# Shaping a nanobody against a Brevibacillus response regulator

The starting design is a 112-residue nanobody set against a largely helical patch on a response regulator from Brevibacillus. All structures and outcomes here are model predictions, untested by experiment.

Target sequence: MVKAILIDDERLALLHLKNMLEQVNLDVEVIGTFTDPLAAMHAVIEQKPDVVFADIYMPGIDGLEMGRQLKATAPEIEIVFVTGDERFVMDAFELQAFDYMMKPLGLGRLQKTMARLKKKAGPGEPNDSTATNSDCKSIHRAL

Starting nanobody: EVQLVESGGGLVQAGGSLRLSCVASGIISSDSFMAWYRQPPGNERDWVATILGRATGYADSVKGRFTVSRDNAKNTLYLQMNSLEPEDTATYYCWDYTRKIWGQGTLVTVSS

The predicted pose of the binder on its target:
């Protein structure tokens, strides 16, 4: 069971993403949804989900800064950005985000991300940027 | 080596105000990731407020009454507590998420 927290300042975006995760019919449990980034960071650090889905544009703090702080504080937690802005793909790669997905979010794109995340939940493959005999890193090839 | 020291606690009447301070022995940067927690007598430690850069977040129980802020020149984190209620009685701690250190705590008692 993959435990997920969803973060987006728009409540409709949270409902949409939650519905899409349910349609993918994976062993995923949404354990929280948040519109307030700092309340979300507290919940993430306390509840230690496997993955956080976060928008980049939010009032008060952007999702990249939130992701950077979560990686520094709780590096075992995977971060997937879901955003309408393609300009931050390299920033997401540099902070070692698990994935970067464009809005509007496609079901097929989400299925690929969730399949990769499910593989990691077992004895996982290394998530290494120097790919030789490992899985491909495709964060900047998404879309 | 950074240490955190809280102060400003004490006895206050319901409806009153207090300002807590958390002084760091080292430099607190403008983007430090810090929080206030509180531990009511005989209970678990509860989250109160968080600050990261200019962004702030609050537990529902304190929204609108408490304000977290930072003075980087003084290496000090503040918690302004207004409209205090007896349920706010607790030992208040500051927490540095980056360095993973707690302060020693300051006791706040709110009488009816």
């Amino acid at each position: 069971m993959v435990k997920a927290i969803l973060i987006d300042d728009e409540r409709l975006a949270l409902l949409h993403l939650k519905n899409m995760l349910e349609q993918v019919n994976l062993d995923v449990e949404v354990i929280g949804t948040f519109t307030d980034p700092l309340a979300a960071m507290h919940a993430v650090i306390e509840q230690k989900p496997d993955v956080v889905f976060a928008d980049i544009y939010m009032p008060g703090i952007d999702g990249l800064e939130m992701g950077r702080q979560l990686k520094a504080t709780a590096p075992e937690i995977e971060i997937v950005f879901v955003t309408g802005d393609e300009r931050f793909v390299m920033d997401a790669f540099e902070l070692q985000a698990f994935d970067y997905m464009m809005k509007p979010l496609g079901l097929g794109r989400l299925q690929k991300t969730m399949a990769r995340l499910k593989k990691k939940a077992g004895p996982g493959e290394p998530n290494d940027s120097t790919a030789t005999n490992s899985d491909c890193k495709s964060i900047h090839r998404a879309l | 080596e950074v240490q955190l020291v809280e102060s400003g606690g004490g006895l206050v009447q319901a409806g009153g105000s207090l300002r807590l301070s958390c002084v760091a022995s080292g430099i607190i940067s403008s983007d430090s990731f810090m929080a206030w927690y509180r531990q009511p007598p005989g209970n678990e430690r509860d989250w109160v407020a968080t600050i990261l850069g200019r962004a702030t977040g609050y537990a529902d129980s304190v929204k609108g009454r408490f304000t977290v802020s930072r003075d980087n020149a003084k290496n000090t984190l503040y918690l302004q507590m207004n409209s205090l209620e007896p349920e706010d009685t607790a030992t208040y701690y500051c927490w540095d998420y980056t360095r993973k250190i707690w302060g020693q705590g300051t006791l706040v008692t709110v009488s009816s």

Numbering runs sequentially along each chain, without an antibody scheme. The binder's Phe33, in CDR1, lies against the target's Met41, Ile45 and Gln69. In CDR2, Thr50, Leu52 and Ala55 together cover the target's Leu38, Met41, Ile61 and Gln69. Framework residues Tyr37 and Trp47 meet the target's His42, while Tyr97 and Lys100 of CDR3 reach its Thr73.

Each round is compared with the parent, the best design up to that point.

## D31N+G57S+T98D

Q: What does one replacement in each CDR do?

A: Predicted binding is reduced. In the parent, the binder's Asp31 and Thr98 graze the target's Gln69, and Gly57 skims its Asp36 and Leu38. The variant has no reliable pose, and no single replacement can be blamed.

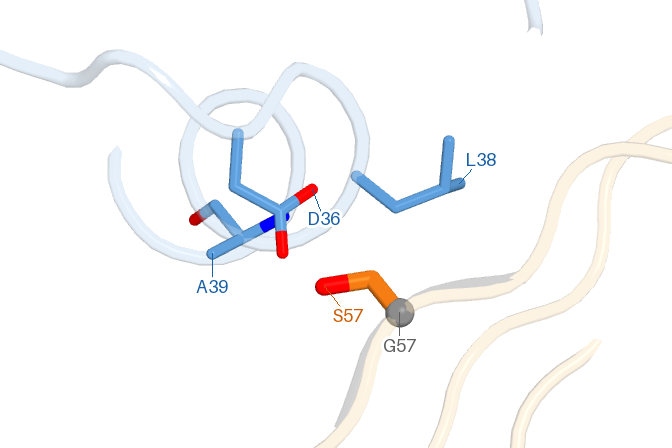
G57S overlaid on the parent's pose near the target's Asp36, Leu38 and Ala39, with the old residue gray, the new orange and the target blue. Dashes in these pictures mark polar contacts in a single prediction; a bond that most other predictions lack is treated as absent in the text.

## G57S

Q: How does G57S fare alone?

A: It ranks worse and cannot be placed with confidence. Serine adds a hydroxyl beside the target's Asp36 and Leu38 but restricts the backbone, which may matter in this parent.

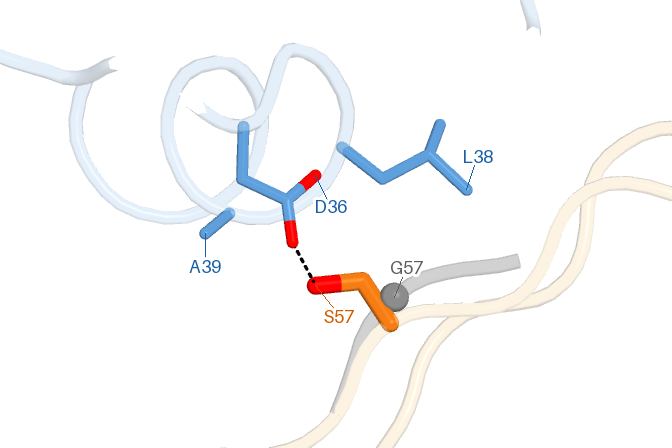
G57S with the target's Asp36, Leu38 and Ala39.

## A55N

Q: What happens with asparagine at CDR2 position 55?

A: A55N is predicted to weaken binding. The binder's Ala55 rests against the target's Leu38 and Ile61, and no dependable pose emerges with asparagine. A larger, polar group probably suits these hydrophobic neighbours poorly.

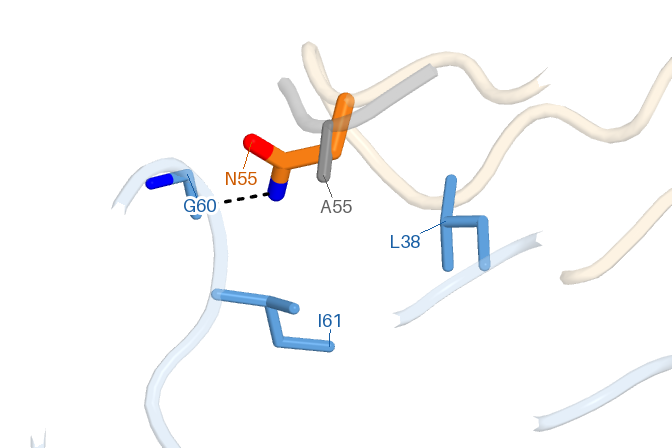
A55N with the target's Leu38, Gly60 and Ile61.

## T50Y+A55S+G57S

Q: How do these CDR2 replacements work together?

A: They are predicted to impair binding, and the pose becomes uncertain. All three binder positions border the target's Leu38. Tyrosine might crowd it, but G57S already ranks worse alone, so the cause is unresolved.

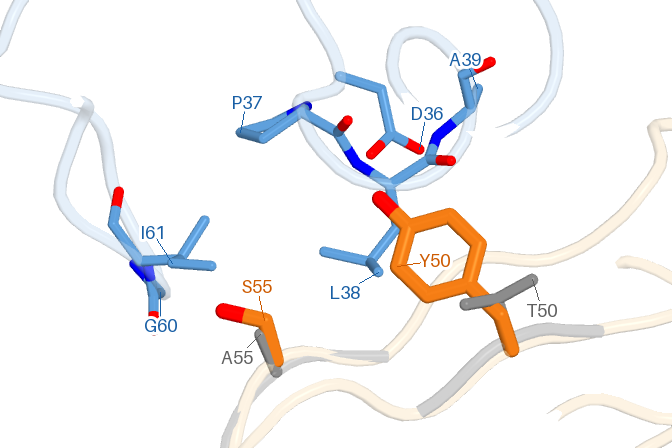
T50Y and A55S overlaid on the parent's pose near the target's Leu38, Ala39 and Ile61.

## F33W+G53K+G57S

Q: What follows from enlarging these CDR1 and CDR2 residues?

A: Predicted binding is improved, and this becomes the parent. The binder's Trp33 keeps phenylalanine's contacts with the target's Met41, Ile45 and Gln69, and its broader ring adds Leu70 and Thr73. Lys53 brushes the target's Ile61 and Glu65, where glycine made no lasting contact. Ser57 and Leu52 settle against the target's Leu38, while Trp47 leaves its Ala39.

The credit belongs to the set. Notably, it includes G57S, whose effect seems to depend on its surroundings.

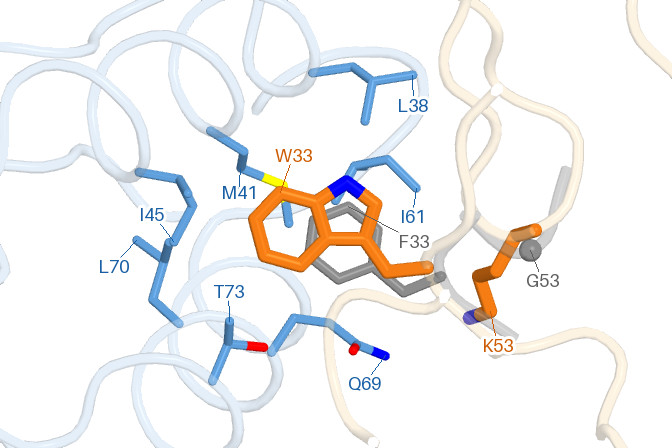
F33W and G53K with the target's Met41, Ile45, Ile61, Gln69, Leu70 and Thr73.

## S30D

Q: What does an extra acid in CDR1 do?

A: S30D is predicted to be advantageous and is carried forward. Neither serine nor aspartate holds a steady contact with the target. The binder's Asp31 now approaches the target's Glu65, a normally unfavorable pairing of like charges, so the contacts do not explain the gain.

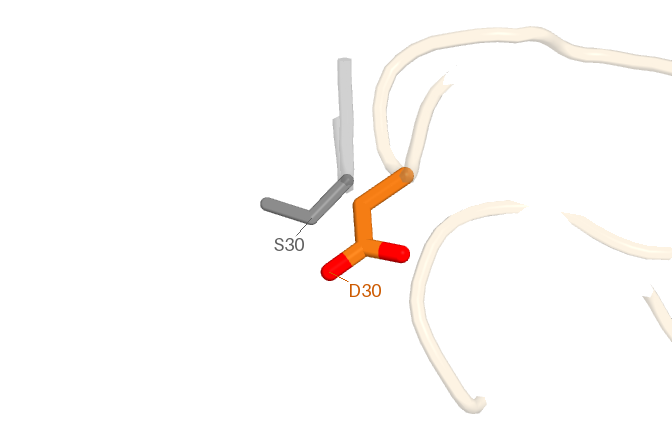
S30D, with no target residue near enough to be drawn.

## T98D

Q: How does aspartate fare at CDR3 position 98?

A: It ranks worse. The binder's Thr98 lightly touches the target's Gln69, Ala72 and Thr73. Asp98 instead hydrogen-bonds to Gln69, and the binder's Tyr97 gains a bond to the target's His42. Stripping water from a carboxylate may cost more than these bonds return. Threonine stays.

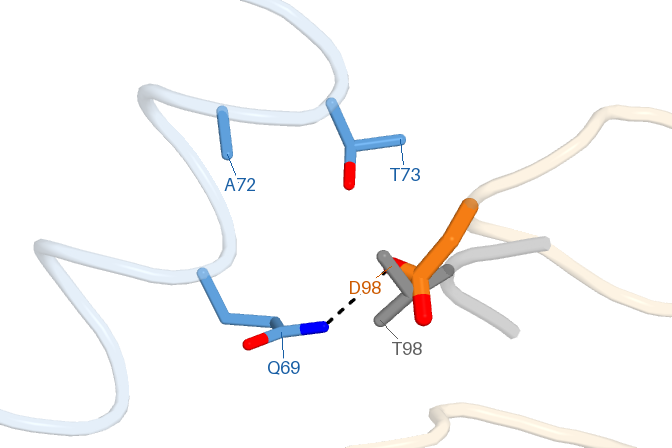
T98D with the target's Gln69, Ala72 and Thr73.

## S57T

Q: Does an added methyl matter at position 57?

A: Predicted binding is essentially unchanged. Both small hydroxyl-bearing residues lie against the target's Leu38, so the methyl appears to be tolerated without adding much. The parent keeps Ser57.

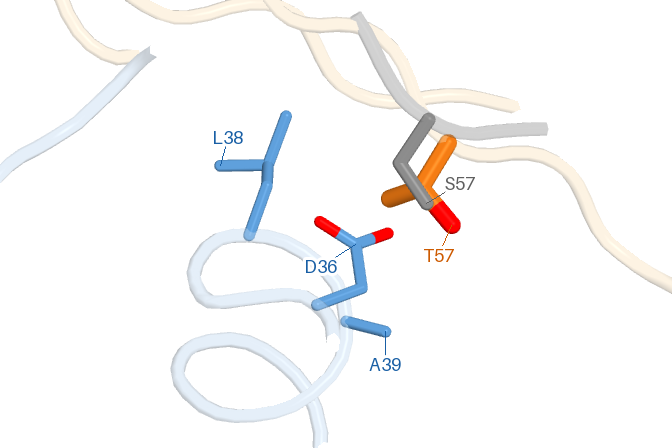
S57T with the target's Asp36, Leu38 and Ala39.

## L52I

Q: What happens when Leu52 of CDR2 becomes its isomer?

A: L52I is predicted to be severely damaging. Leucine touches the target's Leu38, Met41, Ile61 and Gln69, whereas isoleucine yields no reliable pose. Their size is the same, so branching next to the backbone may be the difficulty.

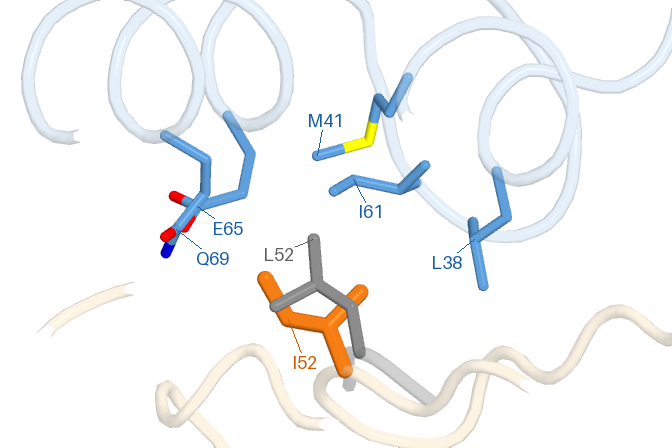
L52I with the target's Leu38, Met41, Ile61 and Gln69.

## K53I+S57K+W95E

Q: What comes of rearranging charge across CDR2 and CDR3?

A: The variant ranks far worse, with no trustworthy placement. It replaces the binder's Lys53, now resting on the target's Ile61 and Glu65, and Ser57, beside the target's Leu38. It also replaces Trp95, which only grazes the target's terminal Leu143. Their effects cannot be separated.

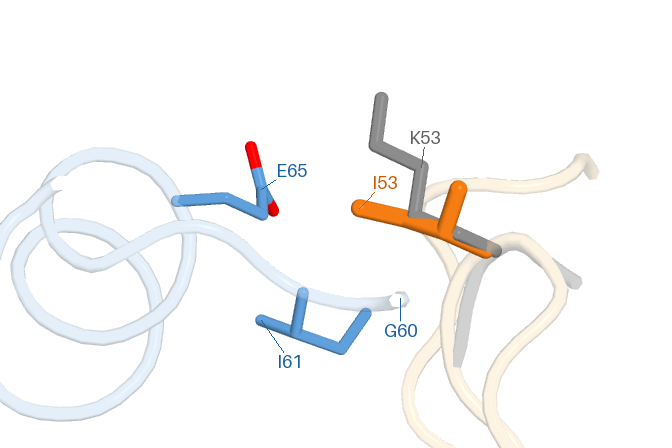
K53I overlaid on the parent's pose near the target's Gly60, Ile61 and Glu65.

## K53G

Q: What if position 53 returns to glycine?

A: Predicted binding is sharply reduced, and the pose is no longer dependable. This isolates Lys53 as important in this parent. Its hydrocarbon stem plausibly suits the target's Ile61 and its positive tip the target's Glu65, while glycine offers neither.

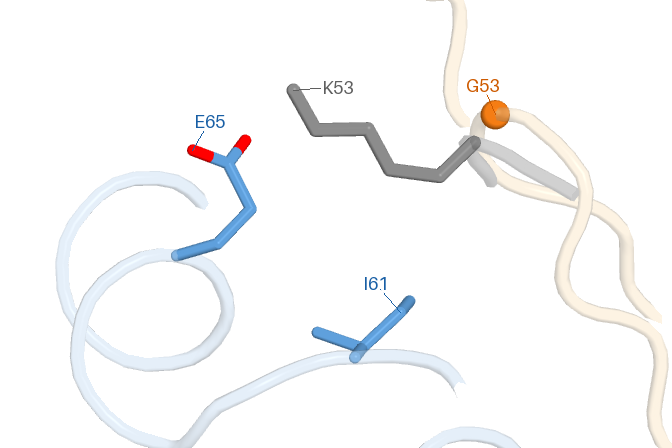
K53G with the target's Ile61 and Glu65.

## A55L

Q: How does leucine do at position 55?

A: It is predicted to weaken binding. Leu55 keeps alanine's current contacts with the target's Gly60 and Ile61 and adds Leu38, but the binder's Lys53 loses Ile61. Together with A55N, this suggests limited room here, whatever the polarity.

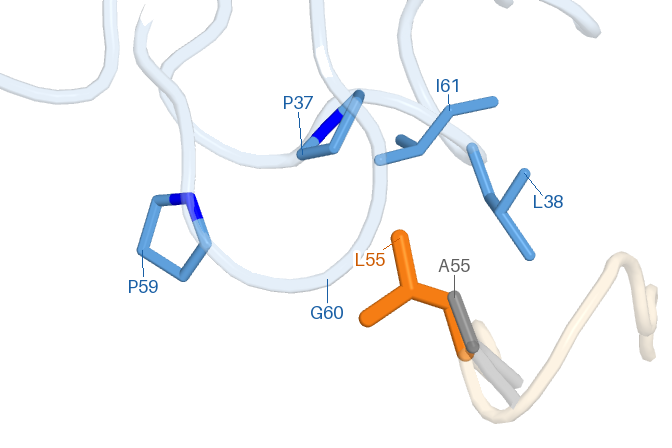
A55L with the target's Leu38, Gly60 and Ile61.

## W33R

Q: What does arginine do in place of Trp33?

A: W33R is predicted to impair binding greatly, and no convincing pose remains. Tryptophan spans the target's Met41, Ile45, Gln69, Leu70 and Thr73. A flexible, charged side chain is probably a poor cover for this largely nonpolar surface.

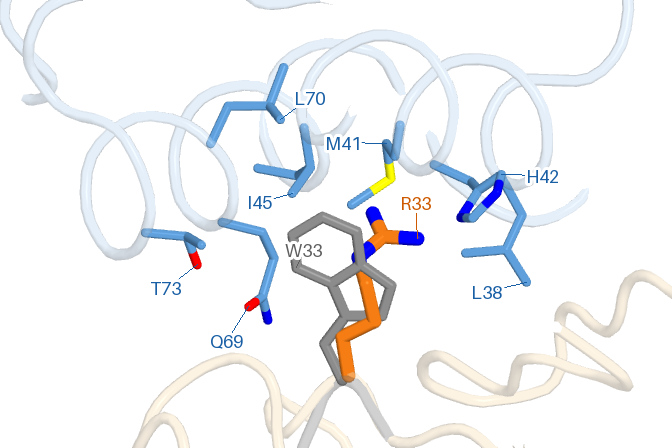
W33R overlaid on the parent's pose near the target's Met41, Ile45, Gln69, Leu70 and Thr73.

## I28T+W33F+L52I

Q: How does this mix of CDR1 and CDR2 replacements fare?

A: It ranks far worse and cannot be placed reliably. The binder's Ile28 has no lasting target contact, while Trp33 and Leu52 both meet the target's Met41 and Gln69. L52I alone ranks far worse too, so this says little about the other replacements.

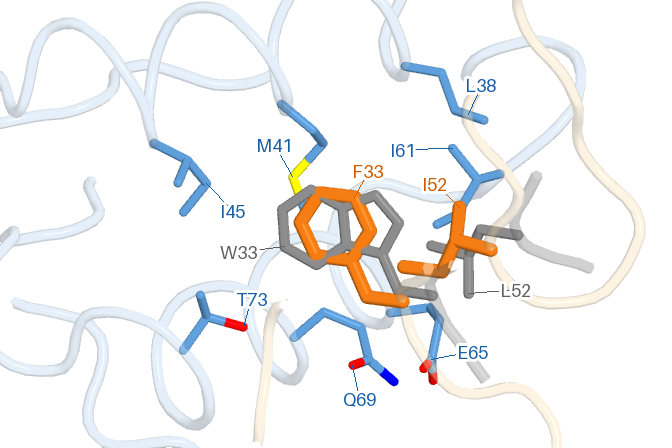
W33F and L52I with the target's Leu38, Met41, Ile45, Ile61 and Gln69.

## L52A

Q: What happens when position 52 shrinks to alanine?

A: L52A is predicted to strengthen binding and gives the new parent. Ala52 keeps the target's Leu38 and Ile61 but releases Met41 and Gln69. The pose shifts, and the binder's Trp33 trades the target's Ile45 and Leu70 for Leu38, Ile61 and Met66. The binder's Asp31 loses a backbone hydrogen bond to the target's Gln69.

The smaller residue seems to make room for tryptophan, which bulky isoleucine would not.

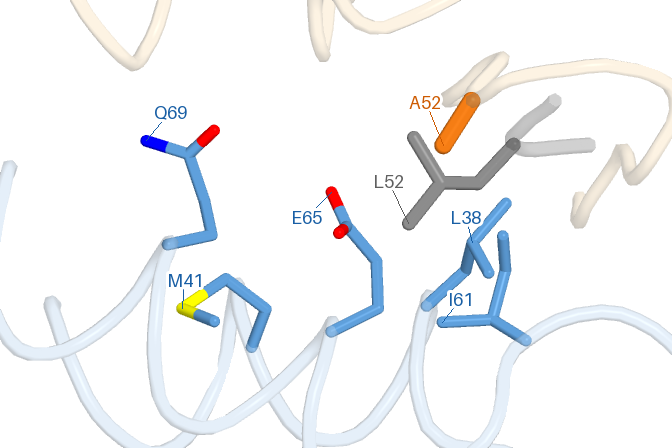
L52A with the target's Leu38, Met41, Ile61 and Gln69.

## I51L+Y58G+Y97R

Q: What do these CDR2 and CDR3 replacements do together?

A: Predicted binding is greatly reduced, leaving the pose uncertain. The binder's Ile51 only skims the target's Leu38, and Tyr58 has no steady contact. Tyr97 lies against the target's Met41 and Gln69, with a backbone hydrogen bond to Thr73. Losing that ring is a plausible cause, though it is not tested alone.

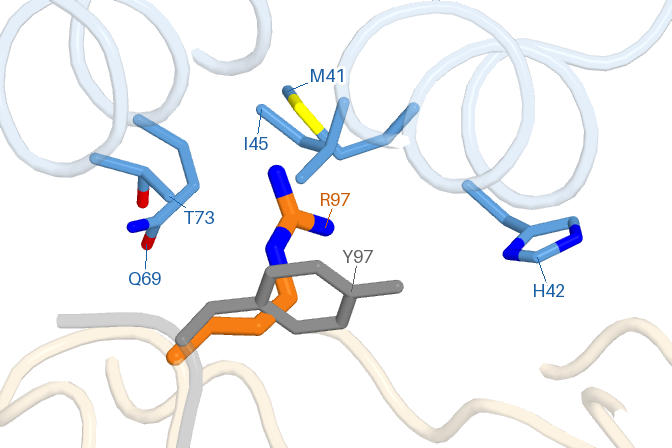
Y97R overlaid on the parent's pose near the target's Met41, Gln69 and Thr73.

## K53I+A55M+T56F

Q: How does a more hydrophobic CDR2 fare?

A: It is predicted to be very damaging, and no reliable pose is found. The binder loses its lysine beside the target's Ile61 and Glu65, enlarges Ala55 against Leu38 and Ile61, and puts a ring where Thr56 grazes Leu38. Lost charge and crowding could both contribute.

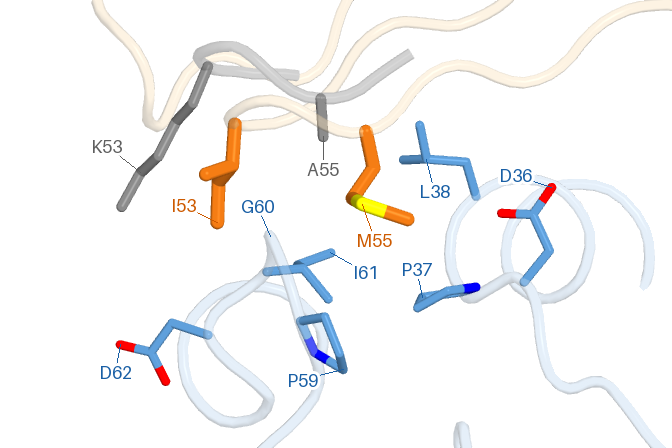
K53I and A55M with the target's Leu38, Gly60, Ile61 and Asp62.

## What this target wants from a binder

The best design carries S30D+F33W+L52A+G53K+G57S. It ranks far better than the start, and its predicted interface is moderately confident.

Final nanobody: EVQLVESGGGLVQAGGSLRLSCVASGIISDDSWMAWYRQPPGNERDWVATIAKRATSYADSVKGRFTVSRDNAKNTLYLQMNSLEPEDTATYYCWDYTRKIWGQGTLVTVSS

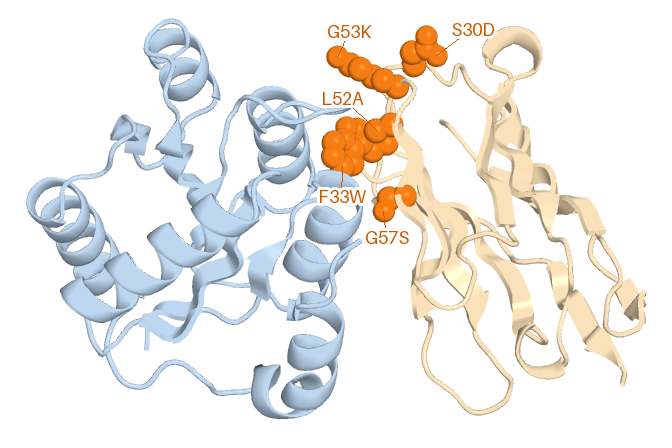
The final complex, with the target pale blue, the binder pale orange and side chains that differ from the start as orange spheres.

The predictions favor a large aromatic at binder position 33, covering the target's Leu38, Met41, Ile61, Met66 and Gln69, with small alanines at 52 and 55. They favor lysine at 53, against the target's Ile61 and Glu65. In that setting, position 57 suits a small hydroxyl-bearing residue, and the final Ser57 hydrogen-bonds to the target's Asp36. Asp30 is favored for reasons the contacts leave unclear.

The binder's Tyr37 and Trp47 hold the target's His42, Thr50 meets its Leu38, and Tyr97, Thr98 and Lys100 engage its Gln69 and Thr73. Of these, only Thr98 is varied alone.

The predictions disfavor arginine at 33, isoleucine at 52, glycine at 53, larger residues at 55 and aspartate at 98. Fit between neighbouring side chains appears to matter more here than extra bulk or extra hydrogen bonds.